Biochemist: The target is an HTH hxlR-type domain-containing protein from Methanobacteriaceae: MSNKKCPARQVETLIKVITKRWNLQILYDMFNGKRHFNEFKENKPDLLNKTLSRCLHELESNYLIIKKINSNDEKDTEYILTENGRLLNRVIYDLMVYSMEIDKNNEYFTEEYKKIMKKQAKITLNIE

The starting nanobody, numbered sequentially, is: QVQLVESGGGLVQAGGSLRLSCAASGITSSIYSMGWYRQAPGKERELVAGIFVRTGYKYYADSVKGRFTISRDNAKNTVYLQMNSLKPEDTAVYYCAAVTFTGRLRFYWGQGTQVTVSS

Structural biologist: Every structure and every effect on binding here is a computational prediction, not a measurement.

Biochemist: T55S with V99T: keep or toss, binding-wise?

Structural biologist: Either; predicted binding is about the same, so the parent sequence stays. In CDR2, Thr55 hydrogen-bonds to the target's Gln120, whereas serine only grazes it and Asn32. In CDR3, threonine rests against the target's Tyr108 just as the similarly shaped Val99 does.

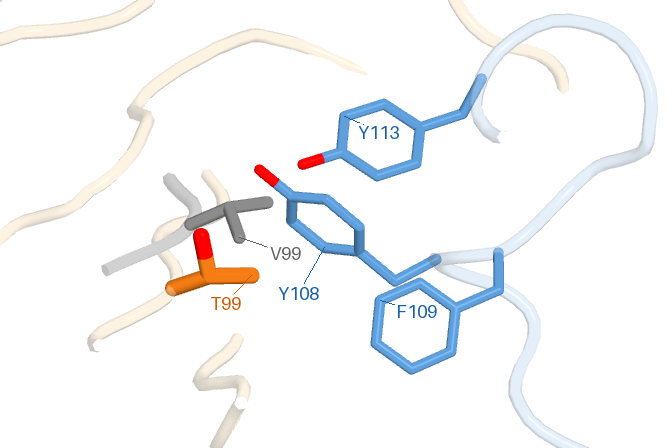
V99T near target Tyr108, Phe109 and Tyr113, with the old side chain gray, the new one orange and target residues blue. These views use one predicted model apiece and draw its polar contacts as dashes; a bond that most other predictions lack is treated as absent in the text.

Biochemist: Is R54K predicted to make this a weaker binder?

Structural biologist: No, modelled binding is essentially unchanged, and Arg54 stays. This CDR2 arginine lies against the target's Asn32. Lysine keeps that contact and adds a salt bridge to target Asp29, but also nears the positive Lys34. Attraction and repulsion may cancel.

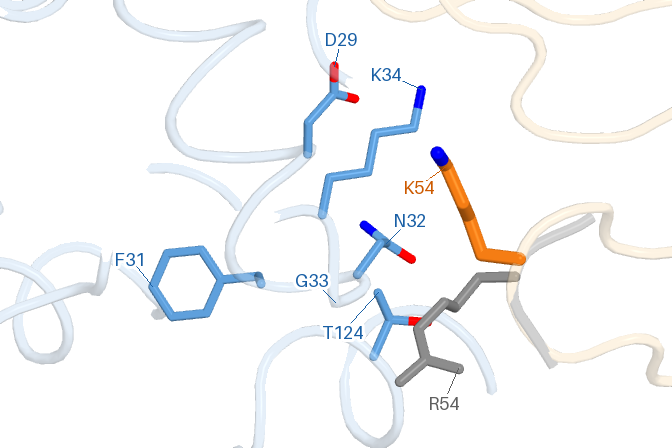
R54K with target Asp29, Asn32 and Lys34.

Biochemist: Any binding penalty from F52L?

Structural biologist: None is predicted, and no bonus either, so it isn't adopted. Phe52 in CDR2 covers the target's Tyr113, Ile116, Met117 and Gln120, while the smaller leucine reaches only Gln120. Hydrogen bonds from the binder's Ser33 and Thr55 go too. The contacts don't explain why this is tolerated.

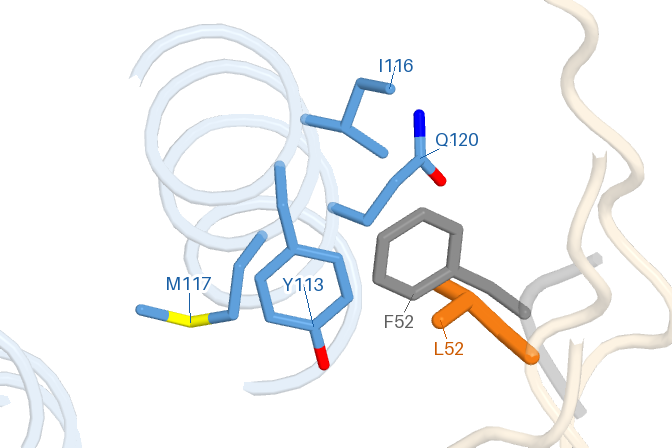
F52L with target Tyr113, Ile116, Met117 and Gln120.

Biochemist: Would the variant with T55S and V99K be expected to bind less well than the parent sequence?

Structural biologist: Yes, far weaker binding is predicted, and both are discarded. The binder no longer settles into a reliable position, so there are no new contacts to read. T55S is tolerated alongside V99T, which points to the lysine. A long, charged side chain probably fits poorly where valine meets the target's Tyr108 ring.

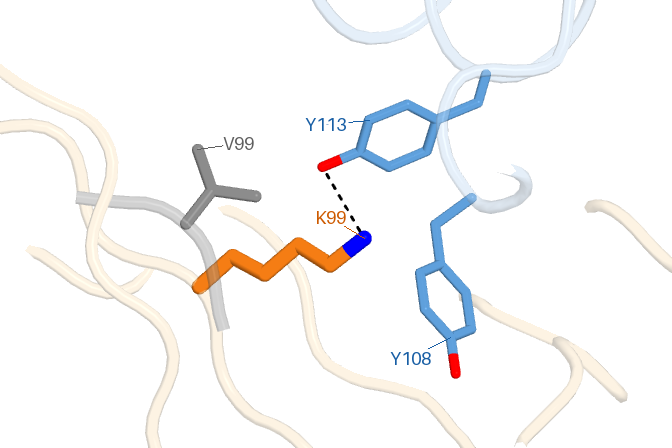
V99K with target Tyr108 and Tyr113.

Biochemist: Is the variant with Y57W and L105F predicted to be worse at binding than the parent sequence?

Structural biologist: Yes, it is modelled as worse, so neither is kept. At CDR2 position 57, tryptophan touches the target's Ile116 and Gln120, as tyrosine does. In CDR3, Phe105 retains leucine's contacts with target Met96, Ser99, Met100 and Phe109 and adds Met117, but loses the backbone hydrogen bond to Ser99. The binder's Tyr32 and Phe101 also lose contacts. This pair alone can't tell us which mutation is responsible.

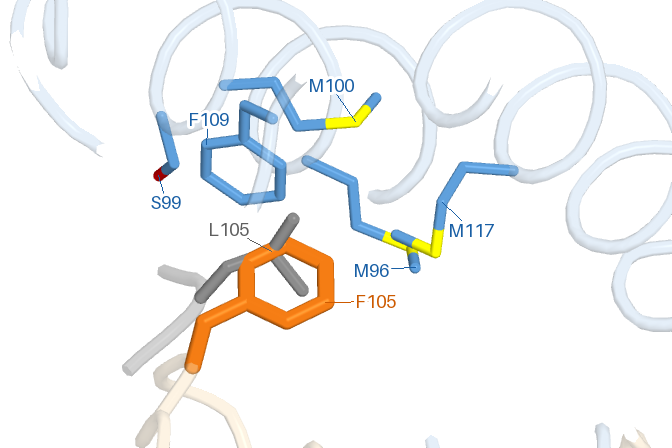
L105F with target Met96, Ser99, Met100, Phe109 and Met117.

Biochemist: What's the likely effect of Y32F?

Structural biologist: A predicted gain in binding, and this becomes the parent sequence. Tyr32 in CDR1 touches the target's Tyr28, Met96 and Met117, and hydrogen-bonds to the Met117 backbone. Phenylalanine gives up that bond and Tyr28, keeps the methionines and reaches Ala121. Elsewhere, the binder's Thr55 gains target Ile123, while its Ser33 loses a hydrogen bond to Tyr108. I infer that this greasy patch prefers a ring with no hydroxyl to bury.

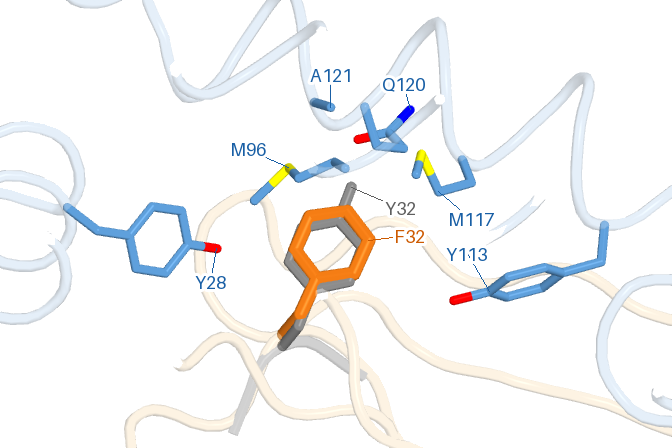
Y32F with target Tyr28, Met96, Met117 and Ala121.

Biochemist: F52W with T100V: keep or toss?

Structural biologist: Keep; computed binding improves, and both join the parent sequence. Trp52 holds the target's Tyr113, Ile116 and Gln120, though it lets go of Met117. CDR3 position 100 makes no consistent target contact as threonine or valine. Nearby contacts shift, with the binder's Phe32 gaining Gln120 and its framework Leu47 replacing Tyr59 against Tyr113. The broader ring may seat better on this helix, or valine may steady the loop, but neither mutation can be credited alone.

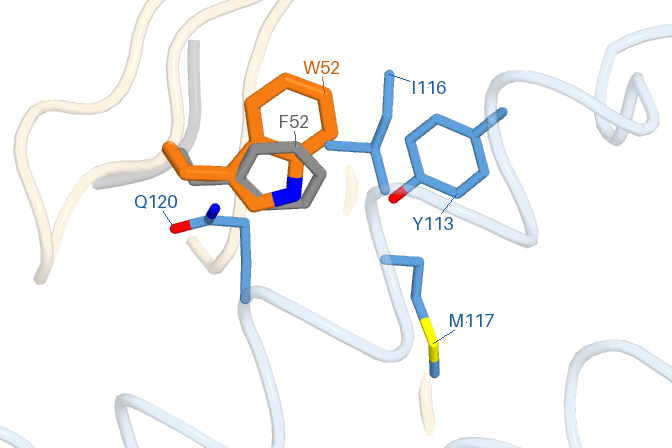
F52W with target Tyr113, Ile116, Met117 and Gln120.

Biochemist: Is L105F by itself predicted to make this a weaker binder?

Structural biologist: Yes, much weaker in the prediction, so Leu105 stays. Leucine now touches the target's Met96 and Met117, with a backbone hydrogen bond to Ser99. Phenylalanine keeps all that and adds Met100, yet the binder's Phe32 loses Met96, its Ile27 loses Asn43 and its Phe101 loses Gln25. The ring seems to displace its neighbors, which also fits the earlier variant containing it.

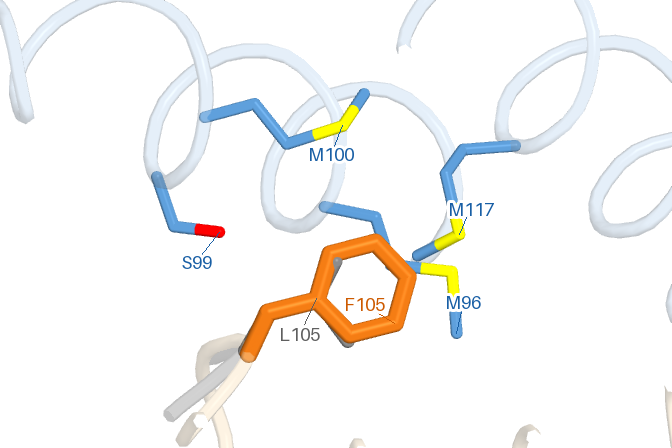
L105F with target Met96, Ser99, Met100 and Met117.

Biochemist: Any binding penalty from G103F?

Structural biologist: Yes, a predicted penalty, and it is dropped. Gly103 in CDR3 only skims the target's Leu24, Gln25 and Leu95. Phenylalanine makes real contact with target Thr19, Leu24 and Leu95, but the binder's Phe101 and Thr102 lose their hold on Gln25, which hydrogen-bonds to the binder's Ser29 instead. The loop may need glycine's small size or backbone freedom.

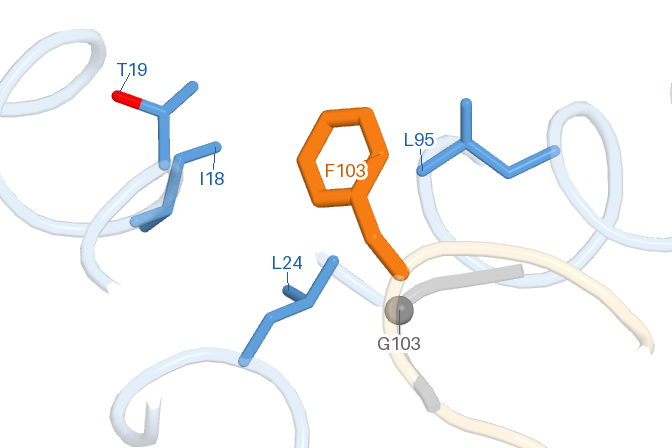
G103F with target Thr19, Leu24 and Leu95.

Biochemist: Would the F32W variant be expected to bind less well than the parent sequence?

Structural biologist: Yes, much weaker binding is predicted, so Phe32 remains. Tryptophan keeps phenylalanine's contacts with the target's Met96, Met117, Gln120 and Ala121, and adds Tyr28 and Thr124. Those contacts don't explain the loss. Perhaps the site suits a compact, wholly nonpolar ring, since both tyrosine and tryptophan do less well.

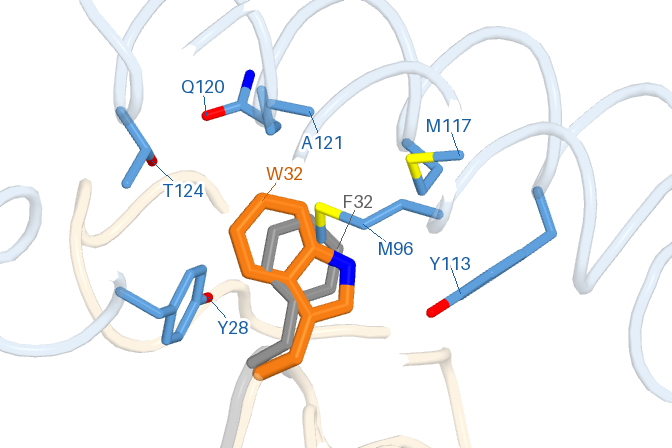
F32W with target Tyr28, Met96, Met117, Gln120, Ala121 and Thr124.

Biochemist: Is the S29Q variant predicted to be worse at binding?

Structural biologist: Yes, far worse as modelled, and it is set aside. Ser29 in CDR1 forms a backbone-to-backbone hydrogen bond with the target's Asn43. Glutamine lies against target Lys44 instead, and the binder's Ile27 and framework Asn77 lose Asn43 as well. A longer side chain probably keeps the loops from approaching closely, so even a backbone bond can depend on side-chain size.

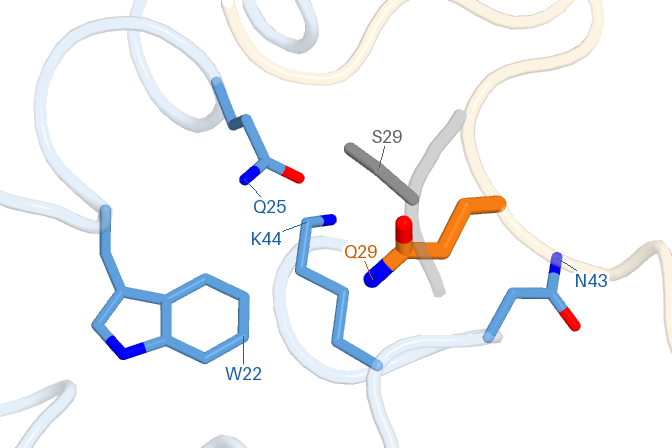
S29Q with target Gln25, Asn43 and Lys44.

Biochemist: What's the likely effect of S30R?

Structural biologist: A large predicted loss in binding, so Ser30 stays. This CDR1 serine sits against the target's Tyr28 and hydrogen-bonds to Asp29 and Lys44. Arginine loses these contacts and brings its positive charge close to Lys44. The bonds from the binder's Ser29 and Asn77 to target Asn43 also vanish. Bulk and repulsion plausibly both contribute.

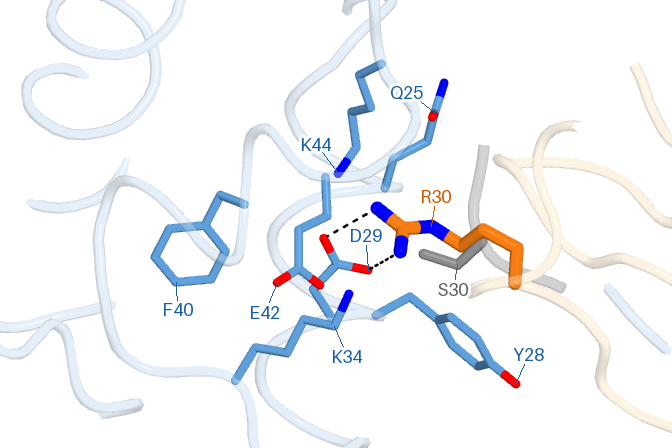
S30R with target Tyr28, Asp29, Lys34 and Lys44.

Biochemist: S33P with G103F: keep or toss?

Structural biologist: Toss; computed binding worsens greatly. Ser33 in CDR1 hydrogen-bonds to the target's Tyr113, whereas proline touches Met117. Phe103 reaches target Thr19 and Leu24, and the binder's Ile27 and Ser29 come away from Asn43. G103F alone does less predicted harm, so proline probably adds to it, perhaps by constraining the CDR1 backbone.

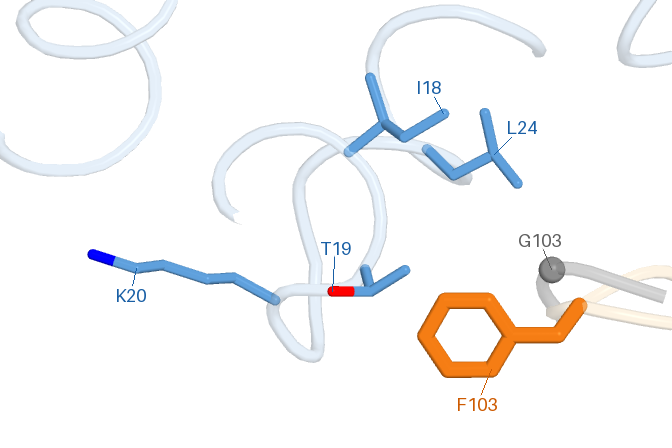
G103F with target Ile18, Thr19, Lys20 and Leu24.

Biochemist: Is G103Y expected to make this a weaker binder?

Structural biologist: Yes, it is predicted to be weaker, and glycine stays. Tyrosine only brushes the target's Leu24 and Leu95. The binder's Phe101 again loses target Gln25, and Thr102 trades its backbone hydrogen bond there for a simple contact. Both aromatic replacements seem to unsettle this stretch of CDR3.

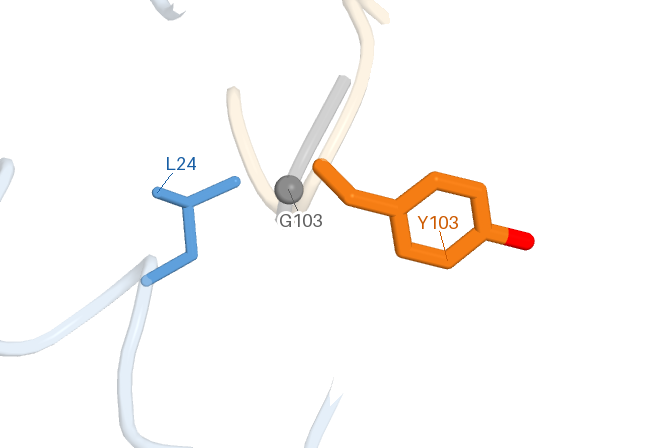
G103Y with target Leu24.

Biochemist: Any binding penalty from S33A?

Structural biologist: None is predicted, nor a bonus, so the parent sequence stands. Alanine loses serine's hydrogen bond to the target's Tyr113 and makes no lasting contact of its own. The binder's Trp52 also loses Tyr113, but it and Val99 gain Met117. The bond looks dispensable, which suggests that proline's trouble lies in its shape.

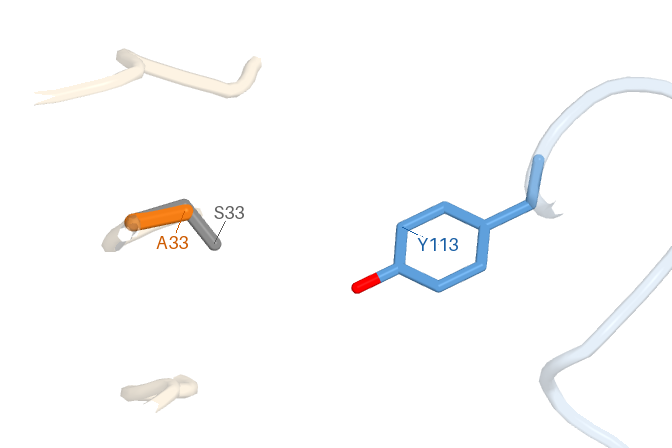
S33A with target Tyr113.

Biochemist: Would the R104G variant be expected to bind less well than the parent sequence?

Structural biologist: No, better binding is predicted, and it is kept. Arginine and glycine at this CDR3 position both make only glancing contact with the target's Leu95 and Ser99, so the contacts don't explain the gain. Glycine may ease the turn, or it may help to shed a charge that has no partner on the target.

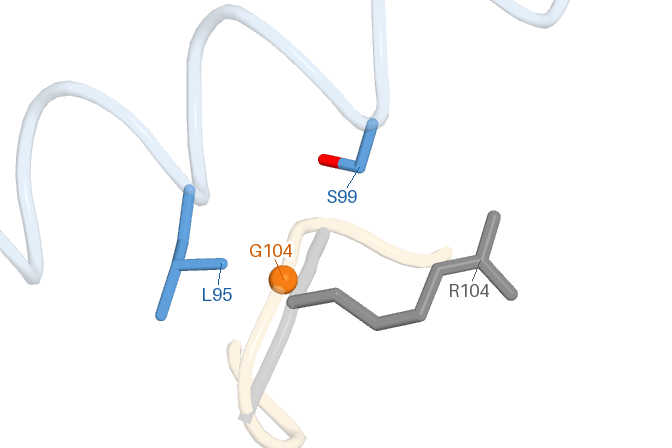
R104G with target Leu95 and Ser99.

Biochemist: Which design is best overall?

Structural biologist: The one carrying Y32F, F52W, T100V and R104G. It has a confidently modelled interface and is predicted to bind far better than the starting nanobody: QVQLVESGGGLVQAGGSLRLSCAASGITSSIFSMGWYRQAPGKERELVAGIWVRTGYKYYADSVKGRFTISRDNAKNTVYLQMNSLKPEDTAVYYCAAVVFTGGLRFYWGQGTQVTVSS

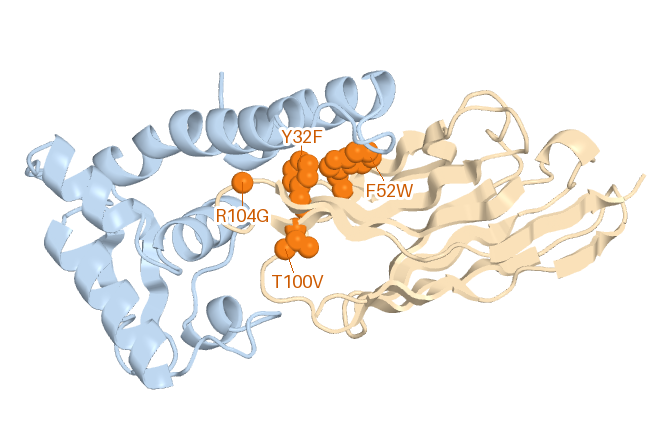
The final complex, with the target pale blue, the binder pale orange and side chains that differ from the start as orange spheres.

Biochemist: So what does this target want from a binder?

Structural biologist: The predictions favor nonpolar side chains of the right size against its helices. The binder's Phe32 and Leu105 share target Met96 and Met117, while its Phe101 covers Leu24, Tyr28, Ile92 and Met96. The binder's Trp52, favored together with Val100, joins Tyr57 and Tyr59 along the helix bearing target Ile116 and Gln120. The binder's Phe107 and framework Tyr37, Arg45, Tyr95 and Trp109 surround target Tyr108, though these, like Phe101 and Tyr59, are never varied.

Small residues are favored in the loops: serines at binder positions 29 and 30, by the target's Asn43, Asp29 and Lys44, and glycines at 103 and 104. Binder position 33 tolerates alanine, and 54 tolerates lysine.

The predictions argue against tryptophan at binder position 32, phenylalanine at 105, aromatics at 103, long side chains at 29 or 30, lysine at 99 and probably proline at 33. Added contacts from a larger side chain often come with weaker predicted binding here, so check what its neighbors give up.